The target was Gar1, a protein of the archaeal H/ACA RNA-protein complex.

Target sequence: MRVIGEVISLPAPNMALIRVVSLPKIGDFVYTEKKHYRGKVVDILGPTSKPYVLIRFEKSPKVGWRVVSYGRRRGIRRI

Starting minibinder: MSALERFLERLGLAAAPGRRALELLRRFFREDAAVMRAVEDMLAEISAEEFDRLLVGGEFYPTPRMRRFRELYLEARREAQ

Backbone model:
């Protein structure tokens, strides 16, 4: 699990702009730390030294919430 | 909006109303709240000179939004020269 960044604004319904600390890939699924809302990374904005991402969430988060990733193998079970 | 105008004034790009590329750049910001908010957040932390340097140097992710922004910015910059 790693922290992707922090929500800084909601520029459209169910769309959050995140200030990035760990850059995800477009198409990655990510989650809010609070309430675990699921989102998908739809775009990357800004300089390579100060990136932002747009994430479409199933439910709108709030400004200040952290966004996290669990990696590609999360949820795989062996019985 | 006011952060965008302050940015343009600091770089001398706000000098001539009616310039085509500058008008297109302003329209782009009005229609893309995500880019406008990201620019506002950046300009709170880095100088207008550094932001200009990053745009001129191509230090932005080459996504369609960022390519269009950079294209309009560089053309407006040329018009101001």

The structures here were modeled rather than measured, so every effect on binding is a prediction.

We begin with M42A, in the binder's third helix, where the methionine lay against the target's P47, K50 and Y52. This substitution was predicted to be very harmful. Alanine reached only Y52, and elsewhere the binder lost a salt bridge to K50 and a hydrogen bond to the backbone of I44. Removing a long nonpolar side chain probably left a gap that loosened the surrounding interface. The starting design remained the current lead.

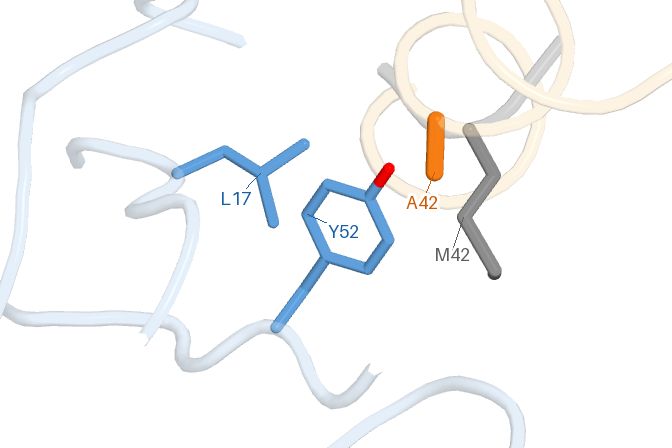
M42A near target L17 and Y52, with the old binder overlaid on the new pose, the old side chain gray, the new one orange and target residues blue. Here and below, any dashes link polar atoms that lie close in one sampled model; the text follows the consensus of the predictions, so the two can differ.

The next variant combined two loop substitutions, E45R and E59P. The binder's E45 had formed a salt bridge with target K50, and its E59 had hydrogen-bonded to T48. The pair was predicted to be harmful and was dropped. Arginine turned toward target I8, while proline kept only part of the bonding to T48, and binder Y61 lost its backbone bond to target G46. Either the reversed charge or the stiffened loop could have been responsible.

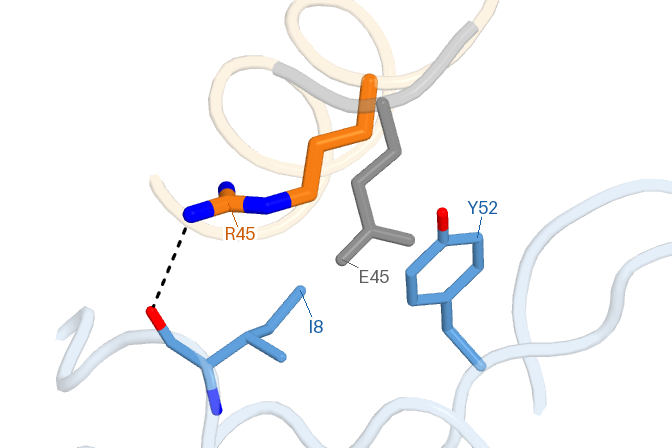
E45R near target I8 and Y52, with the old binder overlaid on the new pose.

Then came A33P and A34V in the third helix. Both alanines had touched target P11, and A34 also reached target L54. Together, the substitutions were predicted to be helpful, and this variant became the current lead. Proline made no lasting contact, valine stayed against L54, and binder D41 picked up target S9. These contacts offered no clear explanation for the gain.

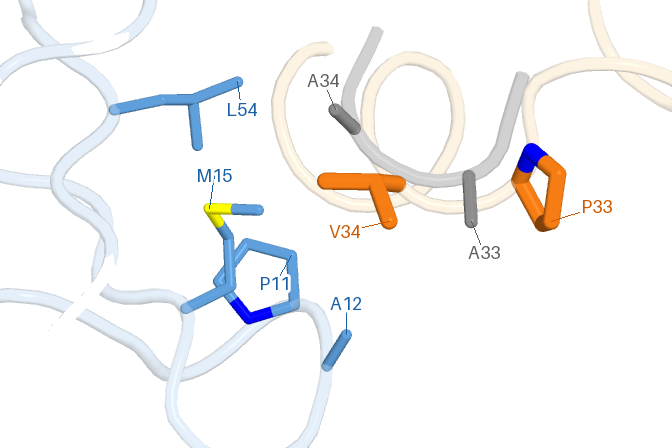
A33P and A34V near target P11, A12, M15 and L54, with the old binder overlaid on the new pose.

L54F and F60V changed the binder's fourth helix and the following loop. Its L54 had rested on target P47, and its F60 on G46 and P47. This combination was predicted to be helpful and was carried forward. The new phenylalanine met P47, valine covered G46, and binder I46 and M66 gained contacts with target Y52 and G46, respectively. Redistributing the bulk may have let the binder settle around this target loop, though neither substitution could be credited alone.

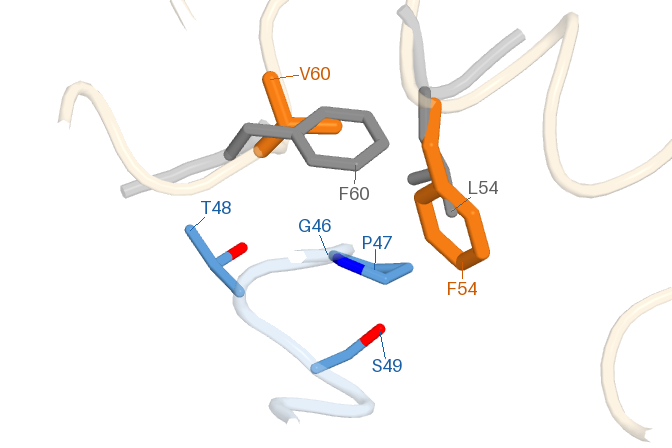
L54F and F60V beside target G46, P47, T48 and S49.

Back in the third helix, we come to V35F. In the current lead, this valine had no persistent contact with the target. The substitution was predicted to be helpful, giving us a new lead. Phenylalanine reached L45, on a target strand. The larger side chain probably spanned a distance that valine could not reliably cover, burying more nonpolar surface.

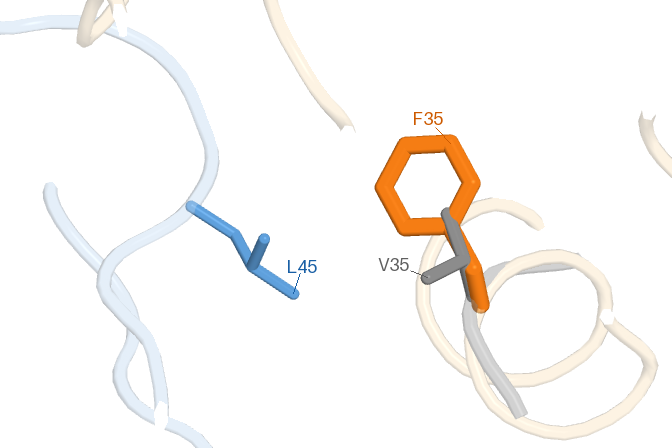
V35F beside target L45.

Another variant paired M42A with Y61V. Binder M42 now touched target L45 and Y52. Y61, in a binder loop, spread across target L23, I44, P47, T48 and P51, with a backbone hydrogen bond to G46. The prediction was that the pair would be harmful, so the lead stood. Alanine lost L45. Valine kept the backbone bond and nearby contacts but gave up L23, P47 and P51. Both changes removed nonpolar bulk, and their costs could not be separated.

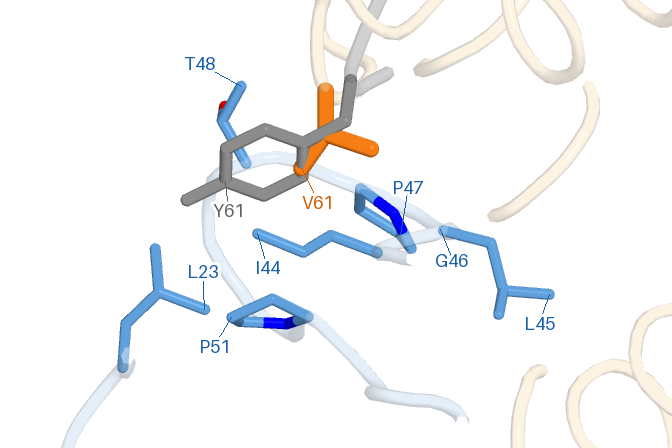
Y61V among target L23, I44, L45, G46, P47, T48 and P51.

Next were A38V in the third helix and E50M in the fourth. The alanine had touched target L17, and the glutamate had formed a salt bridge with target K50. These were predicted to be harmless, with no real gain, and were not kept. Valine added target P11, L45 and L54, but binder M42 lost L45, so one contact may have displaced another. The new methionine made no steady contact, suggesting that the salt bridge was dispensable.

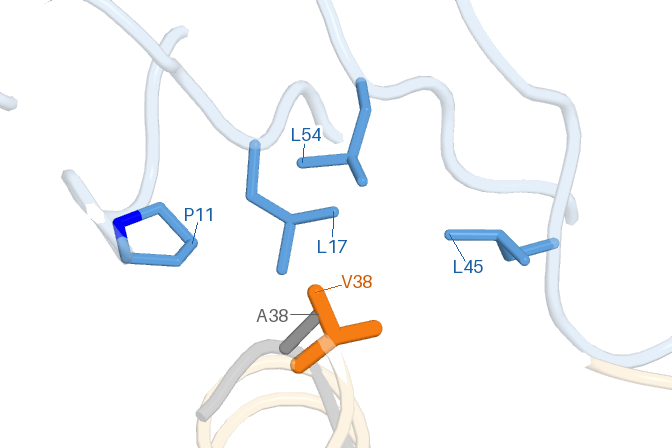
A38V among target P11, L17, L45 and L54.

A38V then appeared with F54Y, again replacing the alanine against target L17, along with the phenylalanine against target P47. This variant too was predicted to be harmless, leaving the current lead in place. Tyrosine retained P47 and added a hydrogen bond to target S49. Valine broadened its contacts as before, and M42 again lost target L45. The gains and losses may have canceled.

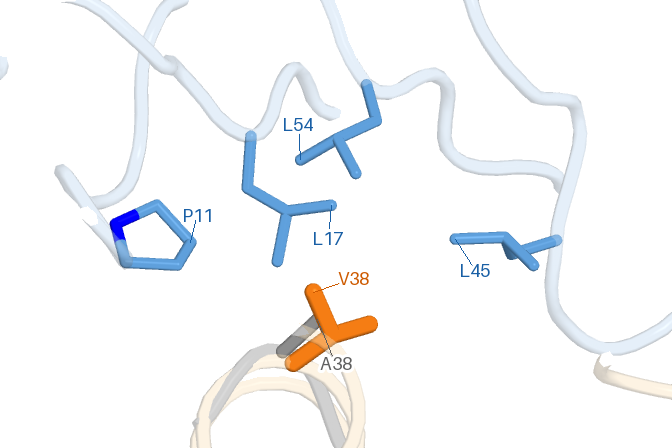
A38V, in the variant with F54Y, among target P11, L17, L45 and L54.

Now consider F35I with E45I. Binder F35 lay against target L45. Binder E45 by this stage touched I8, formed a salt bridge with R19 and hydrogen-bonded to Y52. The two were predicted to be harmful and were set aside. The isoleucine at 35 still met L45, and the one at 45 touched I8 and Y52, but the polar bonds were gone. Depriving R19 of that charged partner was a plausible cause, although the smaller residue at 35 could also have contributed.

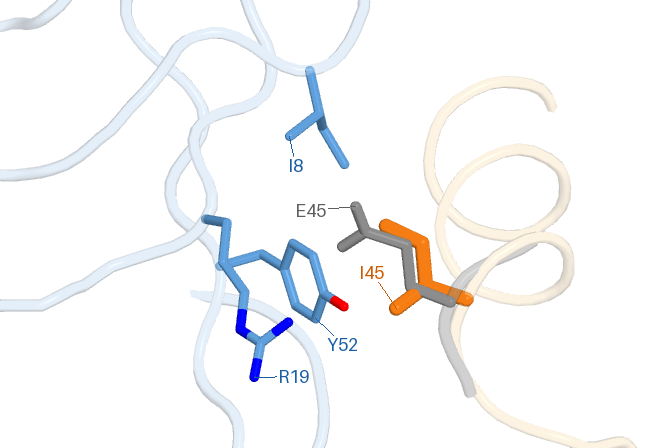
E45I beside target I8, R19 and Y52.

A38I and E50D revisited the binder's contact with target L17 and its salt bridge to K50. The variant was predicted to be harmless but no better, and the lead was unchanged. Isoleucine reached the same patch that valine had, M42 once more lost target L45, and the shorter aspartate did not hold K50. Position 38 apparently had room for a branched side chain, but its additional contacts brought no evident benefit.

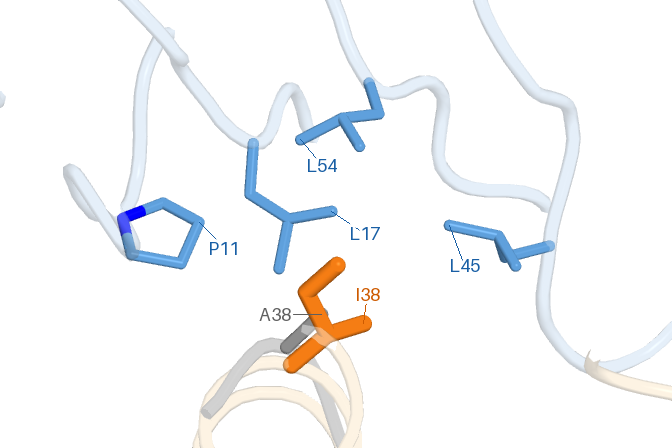
A38I among target P11, L17, L45 and L54.

M42A was then tried alone in the current lead, where the methionine touched target L45 and Y52. Here it was predicted to be harmful, and methionine stayed. Alanine kept only Y52, and new contacts from binder A38 and E45 did not compensate. This again suggested a need for nonpolar reach at position 42. It also meant that the earlier setback with Y61V could not be pinned on losing the tyrosine.

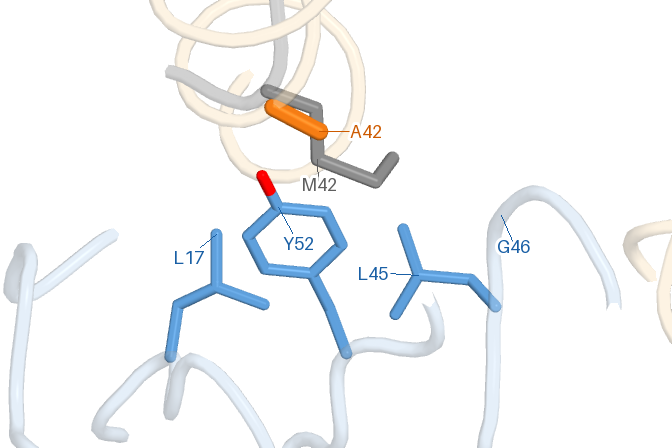
M42A near target L17, L45, G46 and Y52.

The following variant carried F54N and T63I. Binder F54 rested on target P47, while T63, in a loop, touched target I44 and hydrogen-bonded to its backbone. This pairing was predicted to be harmful and went no further. Asparagine still touched P47, but offered a small polar group in place of a ring. Isoleucine, lacking a hydroxyl, lost the bond to I44 and met target D43 instead. Either change might have accounted for the decline.

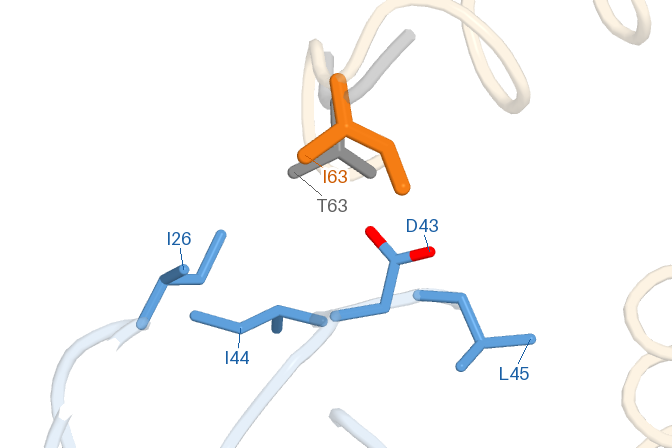
T63I near target I26, D43, I44 and L45.

With V39M we return to the third helix, at a valine with no regular target contact. The substitution was predicted to be harmless, and the current lead was retained. Methionine reached target L45, but binder M42 lost that same residue and M66 lost G46. As at position 38, added bulk seemed to redistribute contacts around L45 without improving the fit.

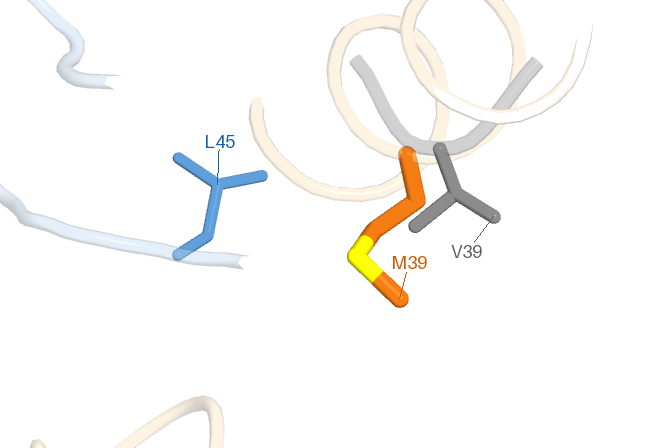
V39M beside target L45.

V34A and V60F restored two starting residues. Binder V34 now only grazed target P11, A12, M15 and L54, while V60 sat against G46 and P47. The double reversion was predicted to be harmless, without an advantage, so both valines stayed. Alanine and phenylalanine made only faint contacts, and binder Y61 lost its backbone bond to G46, while A38 and F54 gained contacts. This hinted that the earlier improvements owed more to the accompanying A33P and L54F.

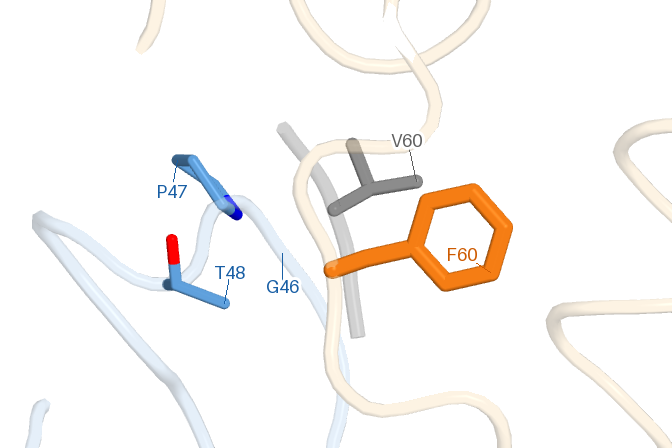
V60F near target G46, P47 and T48.

F54Y then returned alongside L24R. The phenylalanine had lain against target P47, whereas the leucine, in the binder's second helix, had no stable target contact. This variant was predicted to be helpful and became the current lead. Tyrosine again kept P47 and hydrogen-bonded to S49, while arginine stayed clear of the target. The hydroxyl offered a reasonable explanation, but F54Y had brought no gain alongside A38V, so an indirect contribution from R24 remained possible.

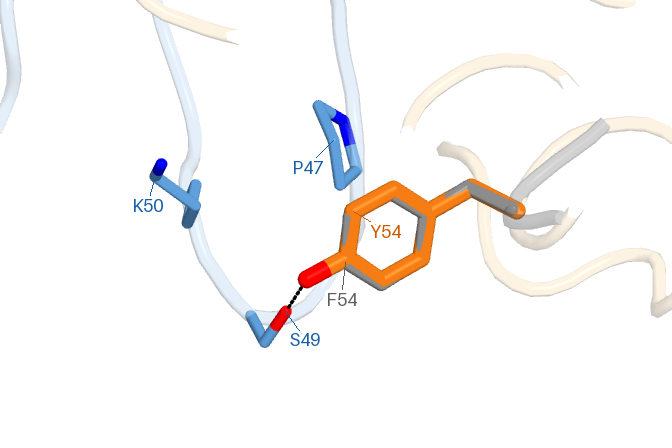
F54Y beside target P47, S49 and K50.

M42Q replaced the methionine that now touched target L45, G46 and Y52. The substitution was predicted to be harmful and was not adopted. Glutamine held on to Y52 alone. Since it is nearly as long as methionine, this result and the alanine variants together suggested that the site required nonpolar character as well as length.

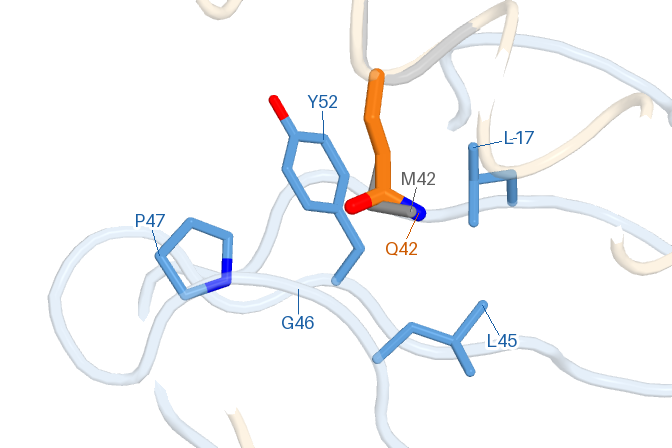
M42Q near target L17, L45, G46, P47 and Y52.

E59A and Y61F altered the binder loop where E59 hydrogen-bonded to target T48, and Y61 bonded to G46 while covering L23, I44, P47, T48 and P51. Both together were predicted to be harmless, and the lead held. Alanine kept the backbone-to-backbone bond with T48, and phenylalanine preserved all of tyrosine's contacts. The glutamate side chain and the tyrosine hydroxyl therefore appeared to add little.

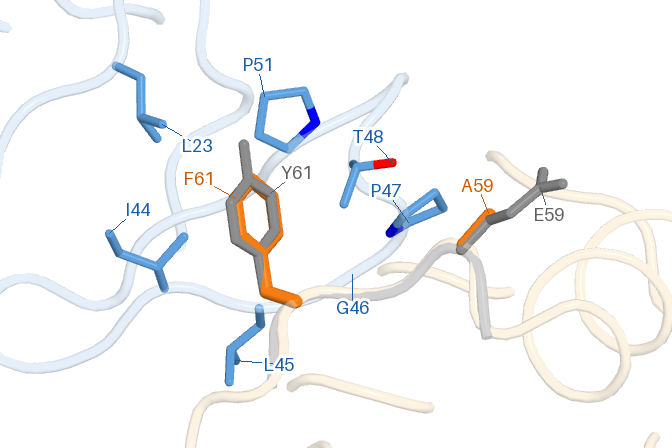
E59A and Y61F near target L23, I44, L45, G46, P47, T48 and P51.

The best design overall thus carried L24R, A33P, A34V, V35F, L54Y and F60V. It was predicted to bind far better than the starting design, with a confidently modeled interface.

Final sequence: MSALERFLERLGLAAAPGRRALERLRRFFREDPVFMRAVEDMLAEISAEEFDRYLVGGEVYPTPRMRRFRELYLEARREAQ

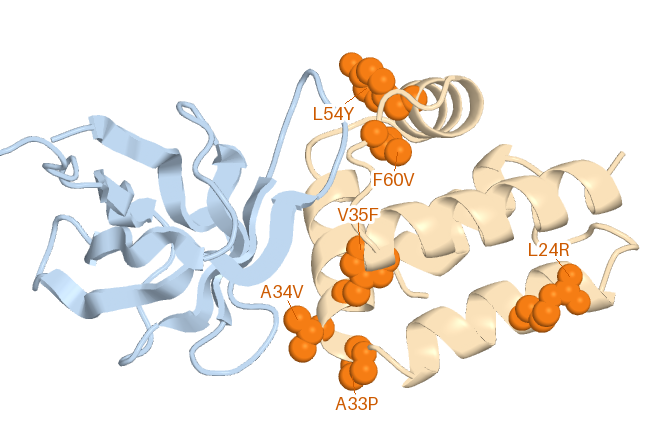
The final complex, with the target pale blue, the binder pale orange and side chains that differ from the start shown as orange spheres.

So what did this target want? The predictions favored nonpolar coverage of its L45, G46 and Y52, most clearly through methionine at binder position 42 and phenylalanine at 35. They also favored an aromatic residue at binder position 54 against target P47, with tyrosine able to reach S49. The binder loop at 59 to 61 followed the target's backbone at G46 and T48, with either tyrosine or phenylalanine serving at 61.

Around that core, the favored designs kept binder E45 against target R19 and Y52, and binder T63 against the backbone of I44, although both were changed only in pairs. Binder D41 bonded to target S9, R65 paired with D43, and M66 covered L45 and G46, but these went untested.

The predictions argued against a small or polar residue at binder position 42 and, less firmly, against losing the acid at 45, the ring at 54 or the hydroxyl at 63, or placing proline at 59. Extra bulk at 38 or 39 and a salt bridge from position 50 offered no clear predicted advantage.